Editing a minibinder against a HEAT repeat protein

The target was a HEAT repeat domain-containing protein from Spirochaeta thermophila, or possibly one domain of it.

Target sequence: MKREGFLLWCLFVSTLTAQTEPDWILETRRKPDFLLFEQEMRSGDPILTSHLLSSLEKEMEETSPHLNTQEILYLLEGVLMRGEGRRDHLTLQKVTNLLSRIDPHERTPVILRILSEEGERRSVLPRYLLPLIADEGSPLTPQGVSVLGNLLEYYGVIEPDLSLFSLVLACAEVHARRTPLLFQDESFLSPLMLSLEGPFPRGTTERVYALLEGILYGWEE

Its binding site was mostly helical, and the starting design, a 67-residue minibinder, lay against it with two helices.

Starting sequence: KEEIAQLKSIIKLLKKYINRLRRKLDDNDDDGDDDDDDDDDTEILLERFEKLLERVEKKLEKVKKKE

Co-folded model of the target and the binder:
Amino acid sequence: MKREGFLLWCLFVSTLTAQTEPDWILETRRKPDFLLFEQEMRSGDPILTSHLLSSLEKEMEETSPHLNTQEILYLLEGVLMRGEGRRDHLTLQKVTNLLSRIDPHERTPVILRILSEEGERRSVLPRYLLPLIADEGSPLTPQGVSVLGNLLEYYGVIEPDLSLFSLVLACAEVHARRTPLLFQDESFLSPLMLSLEGPFPRGTTERVYALLEGILYGWEE
Amino acid sequence: KEEIAQLKSIIKLLKKYINRLRRKLDDNDDDGDDDDDDDDDTEILLERFEKLLERVEKKLEKVKKKE
Repeated sequence: MKREGFLLWCLFVSTLTAQTEPDWILETRRKPDFLLFEQEMRSGDPILTSHLLSSLEKEMEETSPHLNTQEILYLLEGVLMRGEGRRDHLTLQKVTNLLSRIDPHERTPVILRILSEEGERRSVLPRYLLPLIADEGSPLTPQGVSVLGNLLEYYGVIEPDLSLFSLVLACAEVHARRTPLLFQDESFLSPLMLSLEGPFPRGTTERVYALLEGILYGWEE
Repeated sequence: KEEIAQLKSIIKLLKKYINRLRRKLDDNDDDGDDDDDDDDDTEILLERFEKLLERVEKKLEKVKKKE
């Protein structure tokens, strides 16, 4: 298991960690519409991006769509991850609006994957994407809770940001009320507790205490 | 059972944080009070977490009696 095994292992790891090309992509590229949309997504051109998003909106409204939800999500993720053209307010609002119309079970893993990128913690994306996780219908896994814990650490301890920290709290409050046991994990609880030593106002600190008590003891009405 | 193991893990985490706060107070006491706001805040946190630990320990004991 020398060169061939190592190369196969490297390709396997690169595919999983980068997640740039799904297994189904070669078959889907045979669809002329998808190929055009993928070219528009990769262009970085605001006009082509706007045309792509309008085309996807029409596709989502079709009775017999040519693209399935998985293919649409791939293109929407691509728009978000391609830089400045995708970062203007109108583009972000439109992508967010389209994501909001997709089944939470299908969109949530994609959103959490984006939010797990360390490079995006300083970008505008968390502000647009976190509200989509603060939905009772958005399923969280232990990995998703760990992503929220990493964001609490970043926005509460490493680079304090009240606005973004509050958005992460809102996500946790929605989900922990229904499934508190999922949040009884050190990767989430430790940064939540450490944020209490931070520079946040008393209203936010009391909110953190209330969340912590709810997770550990249950909400009292 | 699983709930007992979970509660024990939480208690361990709370004790770890409480010990962190106690060490923070001990370090500050050596200097003669440079950061009065930090000491007050840390003492408030410590008191709240000691209460929280007590509540969780009582919950663990209740769960053990059901077993």

The site had a hydrophobic patch, including Leu189, Met193, Leu196, Leu212 and Leu216, along with the acidic Glu186, Glu197, Glu206 and Glu213 and a loop bearing Gln184. Throughout, residues numbered above 180 are the target's, and the rest are the binder's. All structures and binding effects here were computed, not measured. Each design was made from the running best, initially the starting sequence.

1. L14R + R55A changed both helices. Leu14 had grazed the target's Met193 and Leu216, while Arg55 had formed a salt bridge with Glu213 and rested on Tyr217. The binder bearing these edits was predicted to engage the target far less tightly than the running best. No reliable bound structure emerged. Placing a charge beside hydrophobic residues and removing a salt bridge could each have contributed.

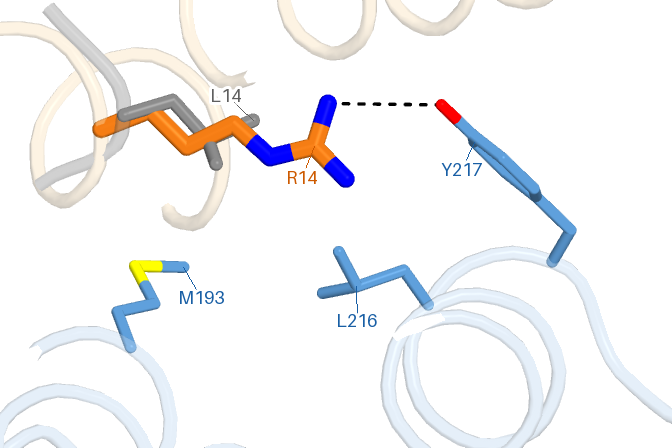
L14R with the target's Met193, Leu216 and Tyr217, showing the old side chain in gray, the new one in orange and target residues in blue. Each close-up shows one of several predicted models, with close polar atoms joined by dashes; the discussion ignores those that don't recur across predictions.

2. I10T + F49W replaced Ile10, which had touched Gln184 and Leu216, and Phe49, which had sat among Met193, Leu196, Tyr209 and Leu212. For this variant, binding was expected to be much weaker than the running best's. Its placement was uncertain. Tryptophan may have been too bulky for the patch, though threonine's part could not be separated.

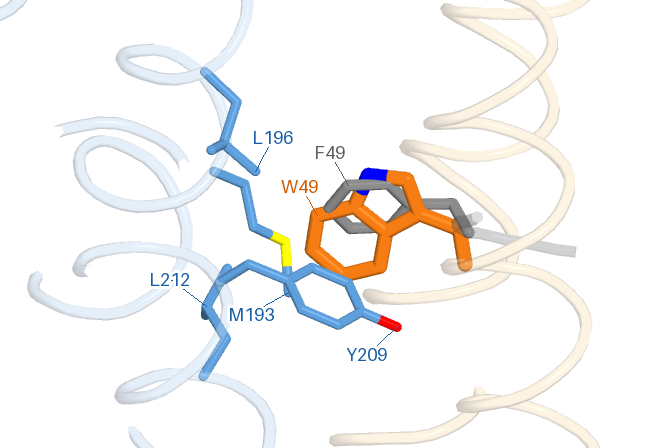
F49W with the target's Met193, Leu196, Tyr209 and Leu212.

3. Q6H + Y17G edited the first helix. Gln6 had hydrogen-bonded to Gln184. Tyr17 had lain across Met193, Leu194 and Glu197, hydrogen-bonding to Glu197 and the Met193 backbone. The result was a large predicted affinity loss, with no dependable contacts to inspect. Glycine removes the whole side chain and tends to destabilize helices, making it a plausible cause.

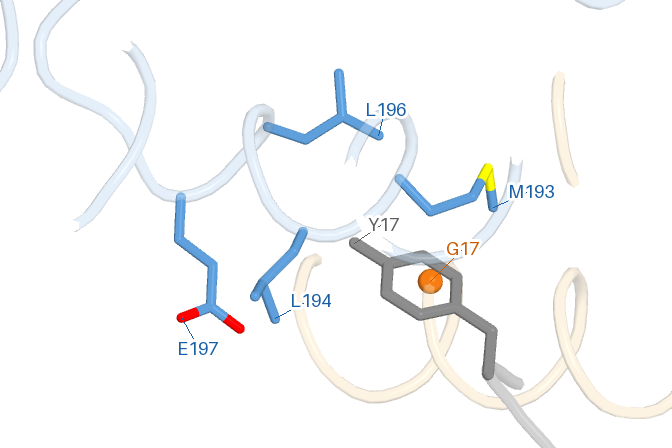
Y17G with the target's Met193, Leu194, Leu196 and Glu197.

4. Y17I + R48I replaced the same tyrosine and Arg48, which had paired with Glu206 and leaned on Tyr209. This binder was modelled as engaging the target far less tightly than the running best, and could not be positioned with confidence. Branched isoleucine may have been a poor substitute for a flat ring, and it could not supply arginine's charge.

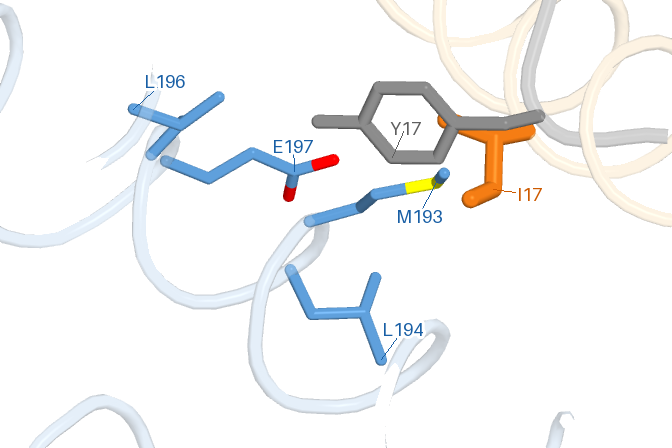
Y17I with the target's Met193, Leu194, Leu196 and Glu197.

5. K12R + L13I altered Lys12, which had no lasting target contact, and Leu13, which had touched Glu186, Leu189 and Met193. Binding was expected to be stronger than the running best's, and both edits were carried forward. Arg12 formed a salt bridge with Glu186, while Ile13 stayed against Glu186 and Leu189 but left Met193. The added charge pair may explain the gain, although neither edit was tested alone.

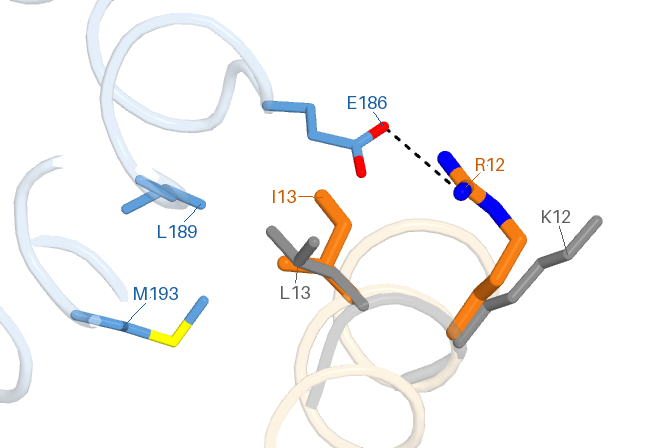
K12R + L13I with the target's Glu186, Leu189 and Met193.

6. Y17F + D41F removed the hydrogen-bonding hydroxyl of Tyr17 and replaced Asp41, which had no regular partner on the target. The variant showed a predicted affinity loss. Phe17 kept the ring's packing without the hydrogen bonds, and Phe41 reached Arg202 and Thr205. Arg20 settled against Glu197, while Lys24 lost its salt bridge there. Those polar losses may have mattered in this combination, but the contacts did not single out either edit.

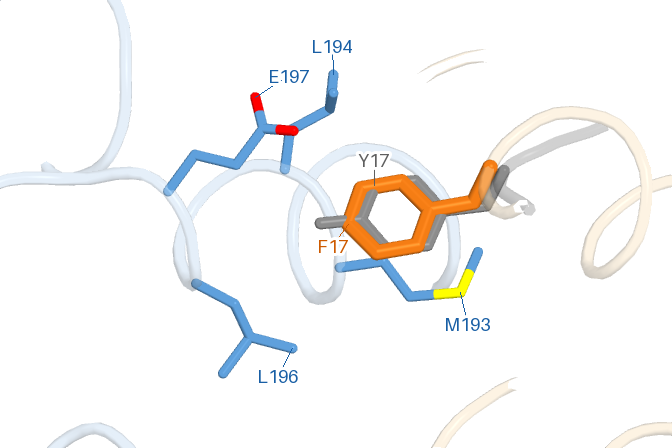
Y17F with the target's Met193, Leu194, Leu196 and Glu197.

7. Y17F + K59M combined the same hydroxyl removal with an edit at Lys59, which made no persistent contact in the running best. This binder was predicted to engage the target about as tightly as the running best, so neither edit was kept. Phe17 again covered Met193, Leu194 and Glu197. Met59 met Tyr217, Trp219 and Glu220, and the binder's Glu3 and Gln6 also reached Trp219. The extra packing brought no clear net benefit.

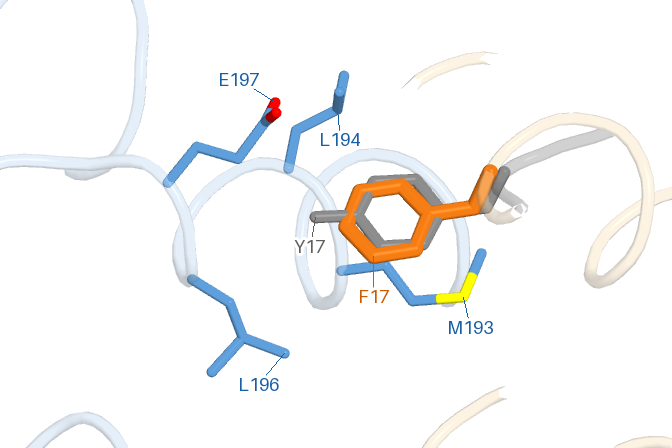
Y17F beside the target's Met193, Leu194, Leu196 and Glu197.

8. Y17F + L45I paired the tyrosine edit with one at Leu45, which had rested on Leu196. Expected binding was on par with the running best's, which stayed in place. Phe17 touched Met193 and Leu194, Ile45 touched Leu196 and Glu197, and Leu21 also reached Glu197. This suggested that the ring at position 17 mattered more than its hydroxyl.

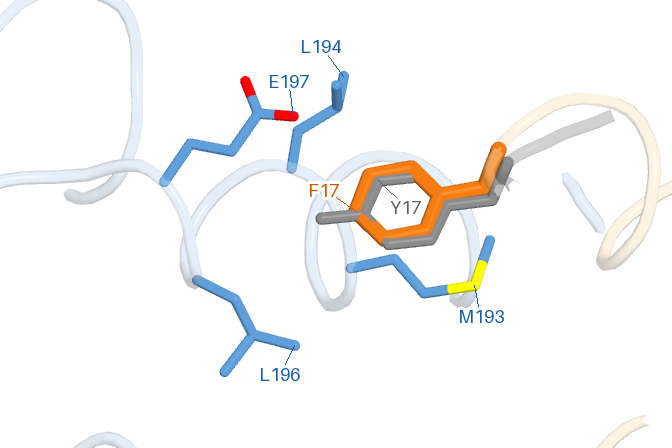
Y17F near the target's Met193, Leu194, Leu196 and Glu197.

9. R48H + L52M changed Arg48, the partner of Glu206 and Tyr209, and Leu52, which had contacted Leu212, Leu216 and Tyr217. Predicted affinity was roughly at parity, and the edits were set aside. His48 kept Tyr209 but lost the salt bridge, and Met52 only brushed its neighbors. Apparently neither that bridge nor close packing at position 52 was essential.

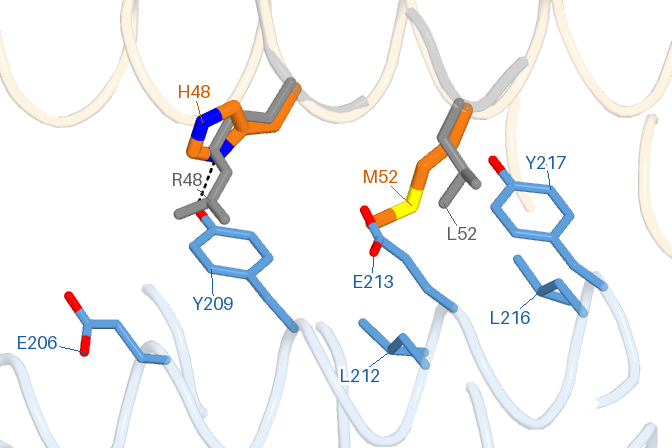
R48H + L52M with the target's Glu206, Tyr209, Leu212, Glu213, Leu216 and Tyr217.

10. I10H + I13R replaced Ile10, next to Gln184 and Leu216, and Ile13, next to Glu186 and Leu189. The resulting binder was predicted to engage the target much less tightly than the running best. His10 kept the same neighbors. Arg13 paired with Glu186 and hydrogen-bonded to the Gln184 backbone, while Gln6 lost its hold on Gln184. Bringing a bulky, charged group against Leu189 may have cost more than the new bonds returned.

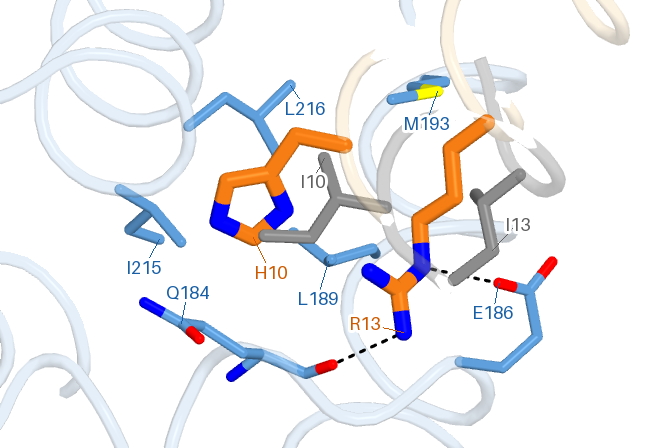
I10H + I13R with the target's Gln184, Glu186, Leu189, Met193, Ile215 and Leu216.

11. I10N + R20H changed Ile10 again, along with Arg20, which had touched Leu194 and formed a salt bridge with Glu197. Binding was expected to be stronger than the running best's, and this design took its place. Asn10 hydrogen-bonded to the Leu216 backbone, and His20 stayed on Leu194 while hydrogen-bonding to Glu197. Elsewhere, Gln6 reached Leu181 and Leu52 traded Leu212 and Leu216 for Glu213. A small amide may have suited the exposed backbone, though the gain belonged to the pair.

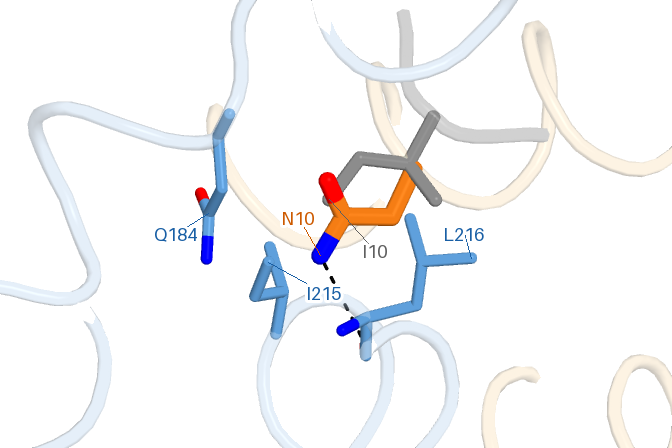
I10N with the target's Gln184, Ile215 and Leu216.

12. D41F + F49M edited the unengaged Asp41 and the ring of Phe49, which had spanned Met193, Leu196, Tyr209 and Leu212. Predicted affinity was about level, leaving the running best unchanged. Met49 retained only Met193, while Phe41 picked up Leu196. The new ring may have made up for some of the lost packing.

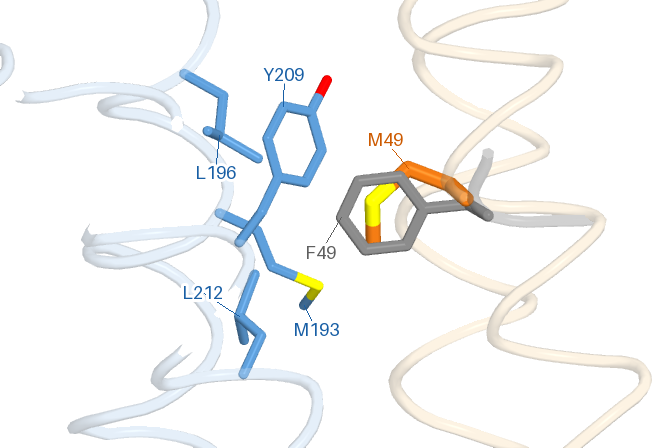
F49M with the target's Met193, Leu196, Tyr209 and Leu212.

13. S9N + Y17F changed Ser9, which had no stable target contact, and Tyr17, still bonded to Met193 and Glu197. This binder was modelled as engaging the target about as tightly as the running best, and was not kept. Asn9 skimmed Gln184, Gln6 let go of it, and Phe17 remained on Met193 and Leu194. Again, the ring seemed sufficient.

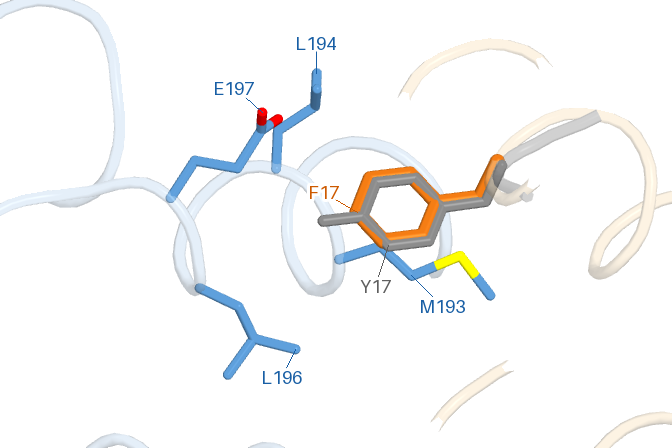
Y17F alongside the target's Met193, Leu194, Leu196 and Glu197.

14. Y17F + L45I returned on the newer background, where Tyr17 had its usual partners and Leu45 touched Leu196 and Glu197. Binding was expected to be on par with the running best's, so nothing was carried forward. Ile45 kept both neighbors, and Phe17 lay on Met193 and Leu194. These conservative edits probably preserved the packing that mattered.

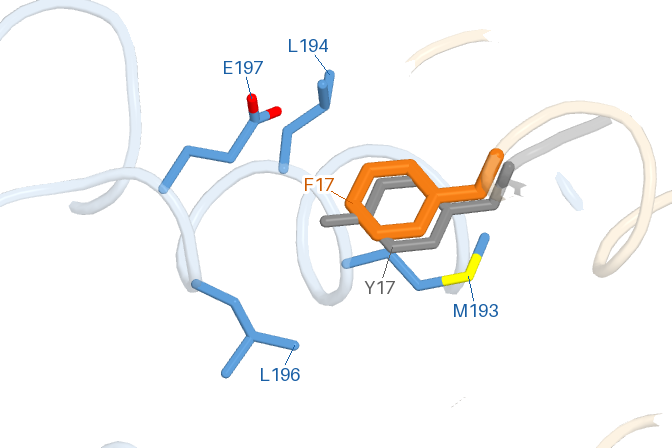
Y17F and the target's Met193, Leu194, Leu196 and Glu197.

15. Q6M + N10R replaced Gln6, which had touched Leu181 and hydrogen-bonded to Gln184, and Asn10, bonded to the Leu216 backbone. The outcome was approximate parity in predicted affinity, and the running best stood. Met6 kept Leu181, while Arg10 hydrogen-bonded to both Gln184 and the Leu216 backbone, perhaps taking over the polar role of Gln6.

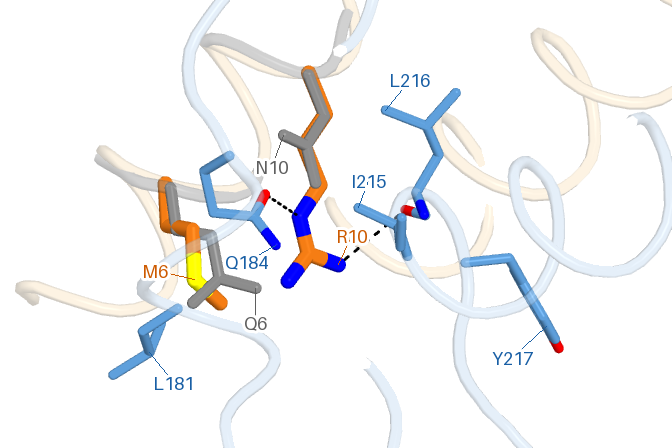
Q6M + N10R with the target's Leu181, Gln184, Ile215, Leu216 and Tyr217.

The best overall was design 11, carrying I10N + K12R + L13I + R20H. It was predicted to bind better than the start, with a confidently modelled interface.

Final sequence: KEEIAQLKSNIRILKKYINHLRRKLDDNDDDGDDDDDDDDDTEILLERFEKLLERVEKKLEKVKKKE

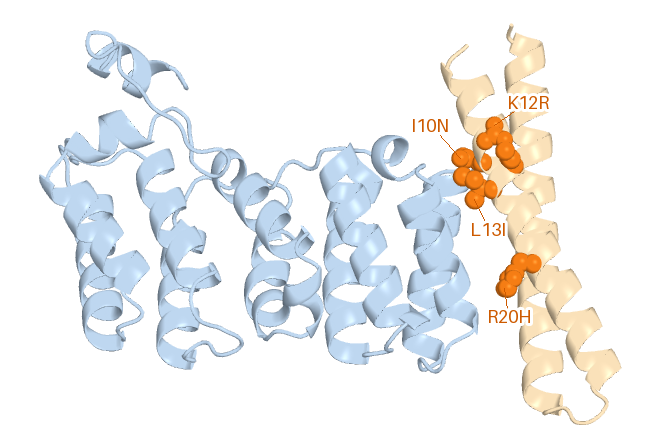
The final complex, with the target in pale blue, the binder in pale orange and side chains that differ from the start as orange spheres.

The predictions favored hydrophobic cover around the target's Met193, with polar partners nearby. On the binder, that meant an aromatic ring at position 17, isoleucine at 13 against Leu189, leucine or isoleucine at 45 against Leu196, and phenylalanine at 49, where methionine was tolerated alongside Phe41. They also favored Asn10 at the Leu216 backbone together with His20 at Glu197. Arg12 arrived with Ile13, although its salt bridge did not persist in the final model, where Lys16, Lys24, Arg48 and Arg55 paired with the target's glutamates.

The predictions disfavored designs that removed the ring at 17, put arginine at 13 or 14, enlarged 49 to tryptophan or cut Arg55 back to alanine. Each of those edits came with another, so they are best treated as cautions whose individual costs remained unknown.